A minibinder for the enamine deaminase RidA

The binder covers a mostly helical surface of RidA from Burkholderiales, where small and hydrophobic side chains are bordered by charged residues and loops. The binder has 65 residues and makes most of its contacts through its second helix.

Target sequence: MQIADFPLPFSRAPYSRVMFDEDWVFVSGTIGMDYTARKLAPTVQEQTRLMLANIASYLAAADARLEHIVNYTLIIDNAEHVGAVIDTLADELPCKPTGTAMIAGIAYPGAHVEMQVIARKPAVRS

Starting binder: DDLDVSGMTPEDKKEYLEKALEATDKGIAKAKKKAKEEGWSSEKLFAIVQALAMRILKIRRKLKQ

Predicted starting complex, target first:
Amino acid sequence: MQIADFPLPFSRAPYSRVMFDEDWVFVSGTIGMDYTARKLAPTVQEQTRLMLANIASYLAAADARLEHIVNYTLIIDNAEHVGAVIDTLADELPCKPTGTAMIAGIAYPGAHVEMQVIARKPAVRS
Amino acid sequence: DDLDVSGMTPEDKKEYLEKALEATDKGIAKAKKKAKEEGWSSEKLFAIVQALAMRILKIRRKLKQ
């Protein structure tokens, strides 16, 4: 398996951002961080949107797209945010993968949503 | 809003947005190629692809409207 090199929030992070082979892509938990501005997006809906854009960028490094996601683990920091997150995903995630959603604390302060994904790459013609 | 579809028929709106989506996808592939050719940092490539991904999400929202 290969690793795509990306900036991590910790200098000695014990995980890879993305691992992939010719068939599968594994993306670590991702939040709605604007890495250029070094800021979380200000609202739950905007964090969810930016989180998806970040995941799409990580998948692109492995020649995959959001519609190739087959499984996710979704963490929402508070039940009051579930509606905004689910509505945003229903509108903007271009697939219906299997998944788990839970309410739990998120390690990065101020993050309301975090998602880990597994994607299956389409067959590549040479 | 650079994706203005006001006044379009449903058929014209769909065609315009699907072409915009395809062009944005090609932009991601082009950015990846240029990053290798020019030796971009992973941070630079990530920022460019993130912006293109946000545009793809916006186009997909408009296709559902």
């Amino acid at each position: 398996m290969q690793i795509a090199d990306f900036p991590l929030p910790f200098s000695r992070a014990p995980y890879s951002r993305v691992m992939f082979d010719e068939d599968w892509v594994f993306v670590s938990g991702t939040i709605g961080m604007d890495y250029t501005a070094r800021k979380l997006a200000p609202t739950v809906q905007e964090q969810t949107r930016l989180m998806l854009a970040n995941i799409a960028s990580y998948l692109a490094a492995a020649d995959a797209r959001l519609e190739h996601i087959v499984n996710y683990t979704l963490i929402i920091d508070n039940a009051e945010h579930v509606g905004a997150v689910i509505d945003t995903l229903a509108d903007e995630l271009p697939c219906k993968p299997t998944g788990t959603a839970m309410i739990a604390g998120i390690a990065y302060p101020g993050a309301h949503v975090e998602m880990q994904v597994i994607a299956r790459k389409p067959a590549v013609r040479s | 809003d650079d994706l203005d579809v006001s006044g379009m028929t449903p058929e014209d709106k769909k065609e315009y947005l699907e072409k915009a989506l395809e062009a944005t996808d090609k932009g991601i592939a082009k950015a990846k190629k240029k990053a290798k050719e020019e030796g971009w940092s992973s941070e630079k490539l990530f920022a460019i692809v993130q912006a293109l991904a946000m545009r793809i999400l916006k186009i997909r929202r408009k296709l559902k409207q």

All structures and effects on binding here are computed, not measured. Each round makes a mutation in the binder's second helix and compares it with the baseline, the best design so far.

Round 1. Is binding gained or reduced with R60N? Prediction: reduced. Binder Arg60 forms a salt bridge with target Glu67 and rests on Pro94, despite the like charge of target Arg65 nearby. The variant has no reliable pose, plausibly because short, neutral asparagine cannot replace that bridge.

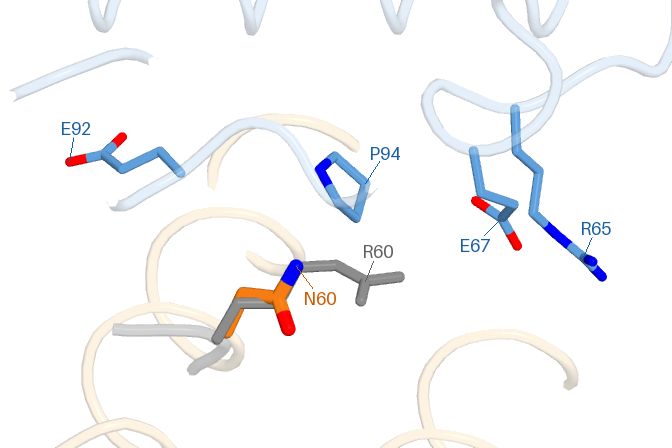
R60N near target Arg65, Glu67 and Pro94, with the old side chain gray, the new one orange and target residues blue. Dashes in these pictures mark polar contacts in a single prediction; the text goes by what most predictions agree on, which may be fewer bonds.

Round 2. Would F46K make the binder better? Prediction: probably not; it looks worse. Binder Phe46 lies against target Phe6, Tyr35, Asn54, Ser57 and Tyr58. With lysine the placement becomes uncertain, suggesting that this aromatic patch takes a positive charge poorly.

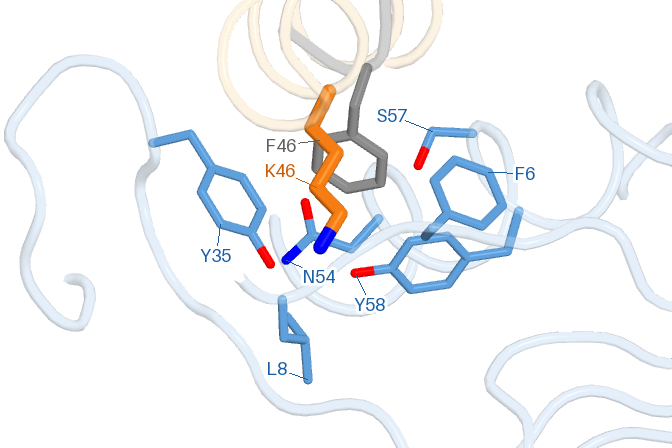
F46K near target Phe6, Tyr35 and Tyr58.

Round 3. Is there any binding benefit from V49Y? Prediction: yes, a benefit. Binder Val49 touches only target Ser57. Tyrosine extends over target Ala60 and Ala61 too, and the binder's backbone at 49 and 50 now hydrogen-bonds to Ser57. This broader coverage seems to outweigh the lost hydrogen bond from binder Lys32 to the target Ala60 backbone. Tyr49 joins the baseline.

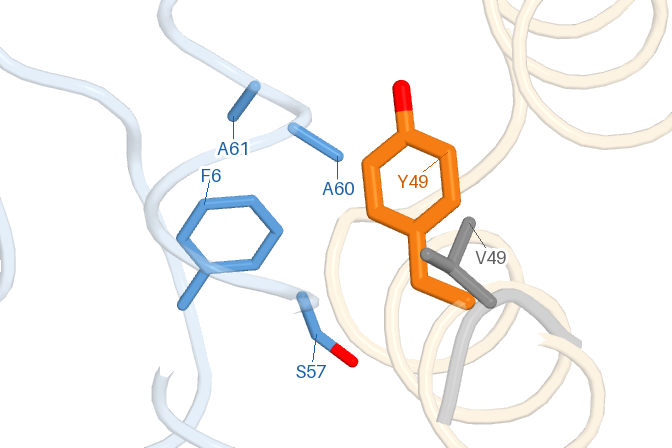
V49Y near target Ser57, Ala60 and Ala61.

Round 4. How does R61P change affinity for the target? Prediction: it probably lowers it sharply. Binder Arg61 forms a salt bridge with target Glu92 and leans on the like-charged target Arg49. Proline removes the charge and may also distort the helix, and no dependable complex emerges.

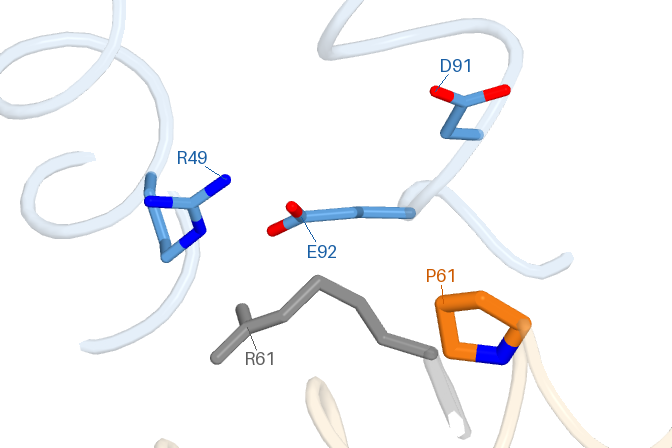
R61P near target Arg49 and Glu92.

Round 5. What is the net effect on binding when the baseline takes F46Q? Prediction: essentially none. Glutamine keeps the ring's contacts with target Phe6, Pro7, Tyr35 and Tyr58, gives up Ser57, and hydrogen-bonds to Asn54 and Tyr58. These polar bonds may compensate for the missing ring. The baseline keeps Phe46.

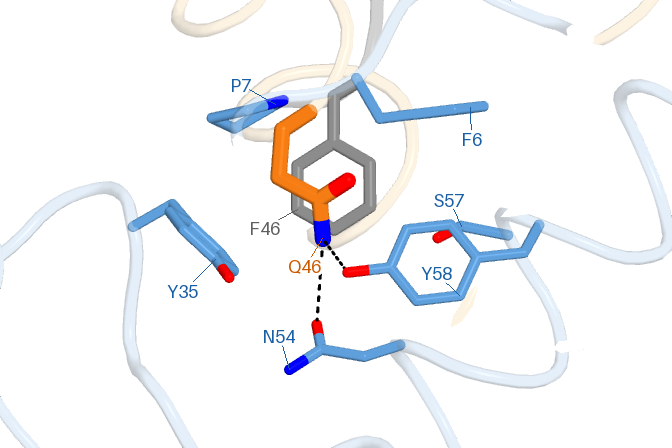
F46Q near target Phe6, Asn54 and Tyr58.

Round 6. Is binding gained or reduced with F46T? Prediction: reduced, with the pose left in doubt. Threonine is neutral and polar like glutamine, but is probably too short to span the patch that binder Phe46 fills between target Phe6, Tyr35 and Tyr58. Its branching also suits a helix less well.

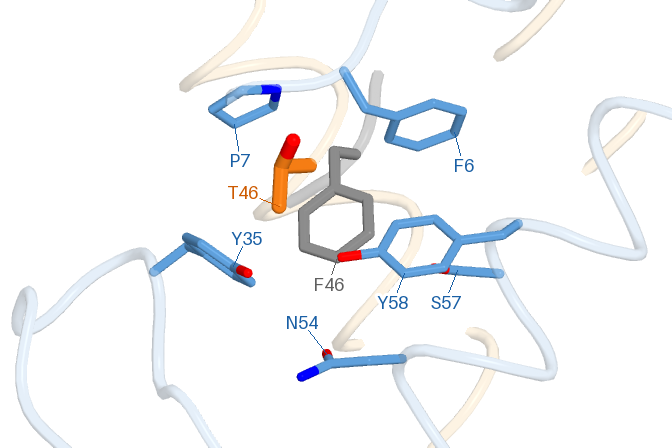
F46T near target Phe6, Tyr35 and Tyr58.

Round 7. Would R61Q make the binder better? Prediction: probably not; it looks worse. Glutamine is comfortable in a helix, yet this variant also lacks a trustworthy pose. Together with the proline result, that suggests the salt bridge to target Glu92 is worth the repulsion from target Arg49.

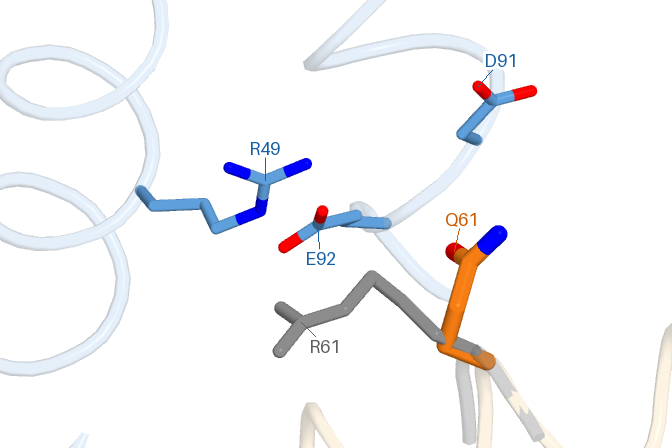
R61Q near target Arg49 and Glu92.

Round 8. Is there any binding benefit from Q50R? Prediction: yes, a gain. Binder Gln50 touches target Leu50 and hydrogen-bonds to Asn54 and the Met33 backbone. Arginine instead forms a salt bridge with target Asp34 and a hydrogen bond with Thr36, while lying against Leu50 and Ala53. Its reach and charge likely repay the lost bonds, including the backbone bonds to target Ser57. Arg50 is carried forward.

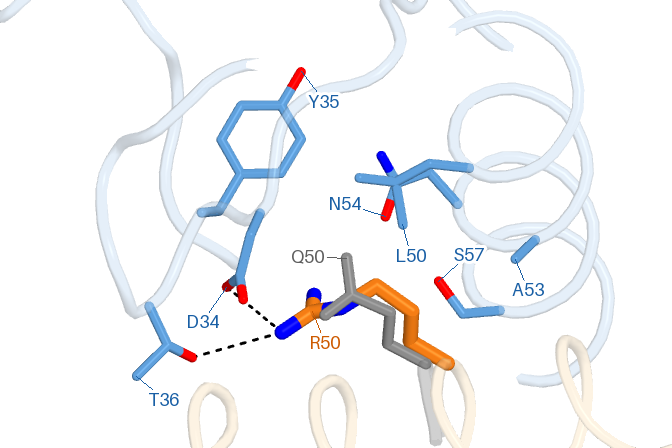
Q50R near target Asp34, Thr36, Leu50 and Asn54.

Round 9. How does A53L change affinity for the target? Prediction: it probably lowers it greatly. Binder Ala53 sits directly against the target's own Ala53. Leucine yields no convincing pose, perhaps because its bulk holds the helices apart.

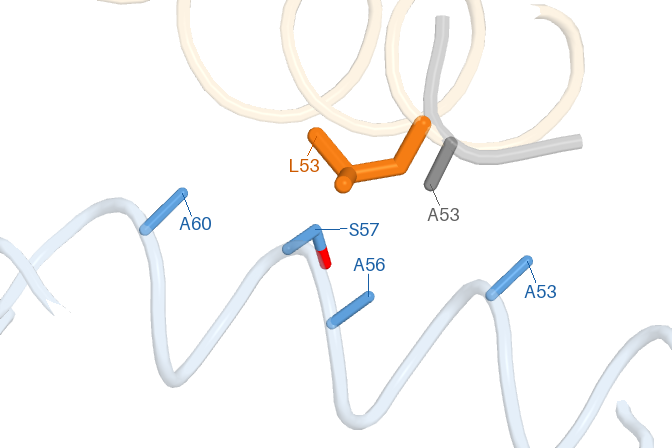
A53L near target Ala53, Ala56 and Ser57.

Round 10. What is the net effect on binding when Y49V restores the original residue? Prediction: a net loss. Valine retains target Ser57 but gives up the tyrosine's contacts with Ala60 and Ala61, and binder Arg50 loses its bond to target Thr36. Binder Lys32 regains its bond to target Ala60, apparently too little to replace the ring.

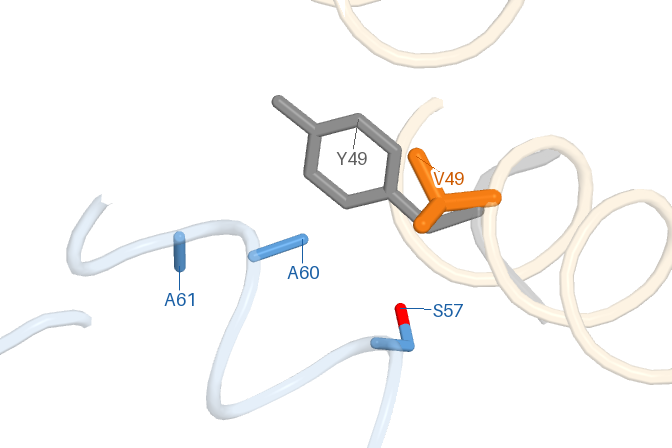
Y49V near target Ser57, Ala60 and Ala61.

Round 11. Is binding gained or reduced with M54W? Prediction: reduced. Binder Met54 rests on target Leu50 and Ala53. Tryptophan keeps both and adds target Arg49, but binder Arg50 loses touch with target Leu50. The rigid ring may crowd its neighbor, though the contacts do not clearly explain the result.

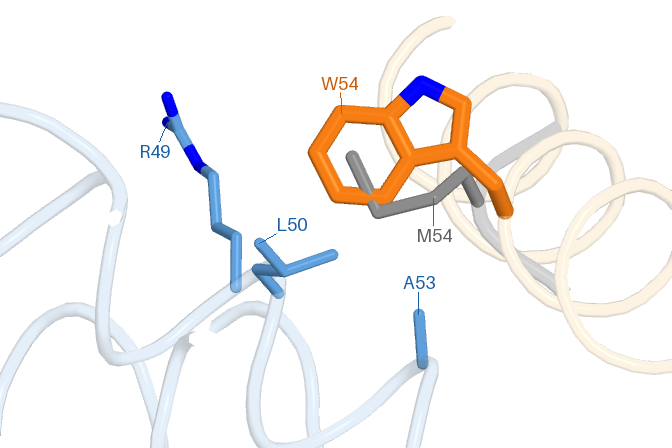
M54W near target Arg49, Leu50 and Ala53.

Round 12. Would Y49K make the binder better? Prediction: probably not; it looks far worse, and the pose is unreliable. Binder Tyr49 covers target Ser57, Ala60 and Ala61, which offer lysine no opposite charge. A broad, neutral face seems to matter here more than length alone.

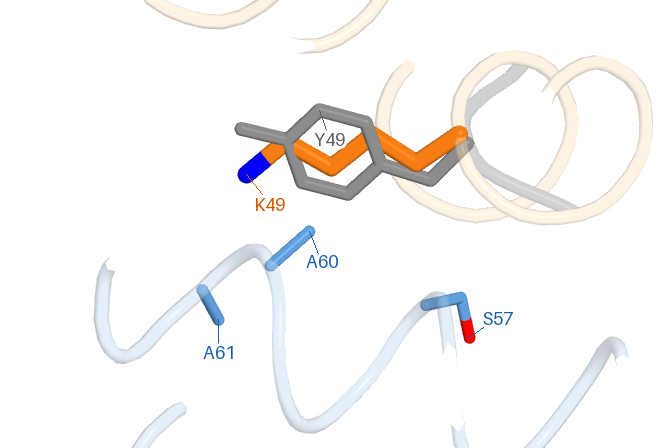
Y49K, laid onto the baseline's pose, near target Ser57, Ala60 and Ala61.

Round 13. Is there any binding benefit from A53G? Prediction: none; it is a severe liability. Glycine removes the methyl group that meets target Ala53 and may loosen the helix, and the binder cannot be placed with confidence. With leucine also disfavored, the site appears to need a close fit.

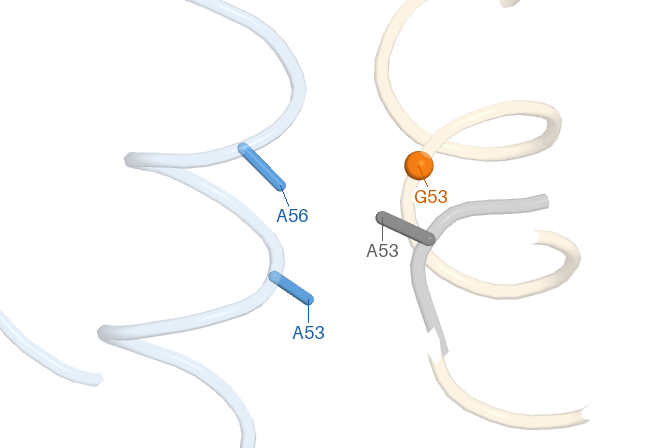
A53G near target Ala53 and Ala56.

Round 14. How does R50S change affinity for the target? Prediction: it probably lowers it. Serine hydrogen-bonds to target Asn54 and, through its backbone, to Ser57, but loses arginine's contacts with Asp34, Thr36, Leu50 and Ala53. Local hydrogen bonds seem a poor exchange for a long, positive side chain.

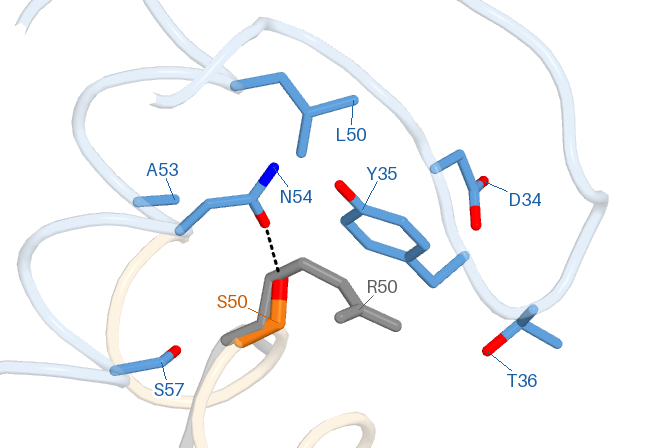
R50S near target Asp34, Thr36, Asn54 and Ser57.

Round 15. What is the net effect on binding when the baseline takes S42G? Prediction: a net loss. Binder Ser42 hydrogen-bonds to the backbone of target Asp5, whereas glycine only grazes that residue. Losing the hydroxyl probably frees this edge of the interface, and added flexibility may contribute.

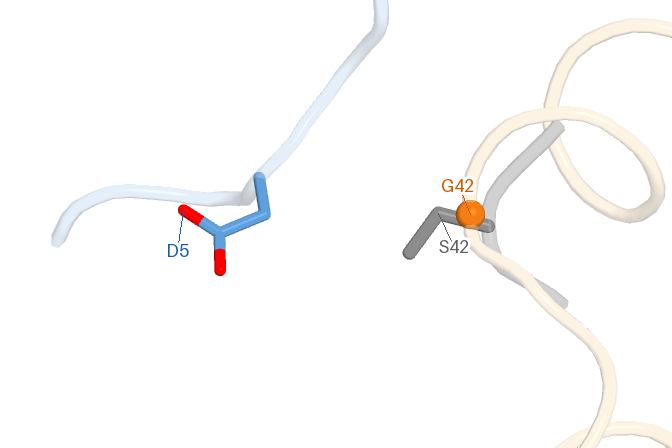
S42G near target Asp5.

Round 16. Is binding gained or reduced with R50D? Prediction: greatly reduced, with no credible pose. Aspartate is too short to reproduce arginine's packing and puts a negative charge where the salt bridge to target Asp34 forms. Repulsion could explain why it fares worse than serine.

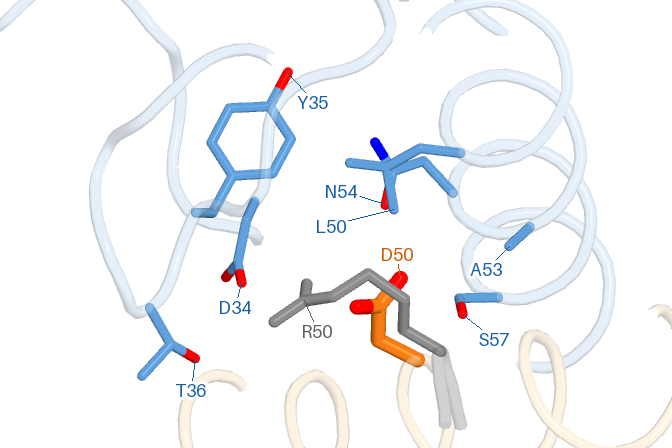
R50D near target Asp34, Thr36 and Leu50.

Round 17. Would L57M make the binder better? Prediction: probably yes, by a wide margin. Binder Leu57 touches target Leu52 and Ala53. Methionine keeps these and reaches target Arg49, Leu66 and Glu92, while binder Ile28 comes to rest on target Arg65. The longer, unbranched chain seems to fit well enough to outweigh several losses, including binder Arg50's salt bridge to target Asp34 and binder Met54's contact with target Leu50. Met57 enters the baseline.

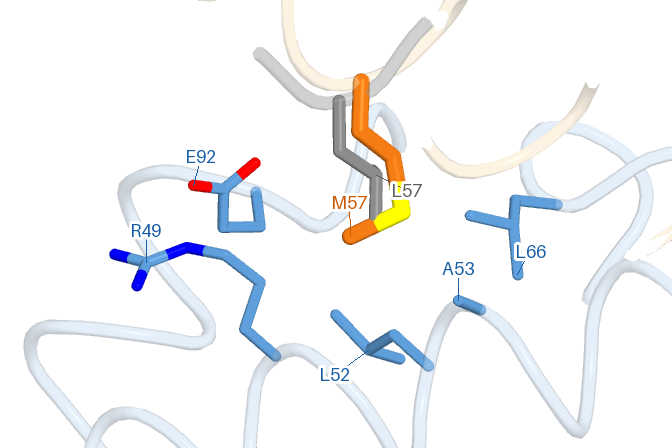
L57M near target Arg49, Leu52, Leu66 and Glu92.

The best design combines V49Y, Q50R and L57M. It has a confidently modelled interface and is predicted to bind far better than the start.

Final binder: DDLDVSGMTPEDKKEYLEKALEATDKGIAKAKKKAKEEGWSSEKLFAIYRALAMRIMKIRRKLKQ

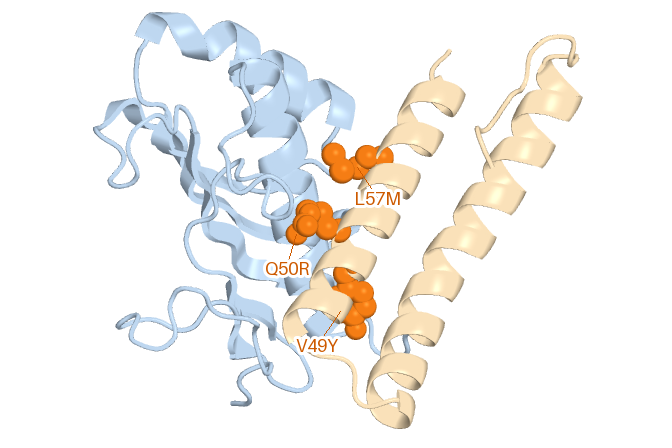
The final complex, with the target pale blue, the binder pale orange and the side chains that differ from the start as orange spheres.

For this target, the predictions favor a helix with closely fitted, uncharged side chains at its center. Binder position 53 needs alanine opposite target Ala53, position 57 prefers methionine reaching toward target Leu52 and Leu66, and position 49 prefers tyrosine across target Ser57, Ala60 and Ala61. Position 46 takes phenylalanine or glutamine against the target's aromatic patch, and position 54 does better with methionine than tryptophan.

Around that center, they favor binder Arg60 and Arg61 facing target Glu67 and Glu92, and binder Ser42 bonding to the target Asp5 backbone. Arginine is also preferred at binder position 50, although in the final model it only packs against target Ala53, so its salt bridge may be dispensable. The choices predicted to cost most are leucine or glycine at binder position 53, lysine at 49, aspartate at 50 and proline at 61.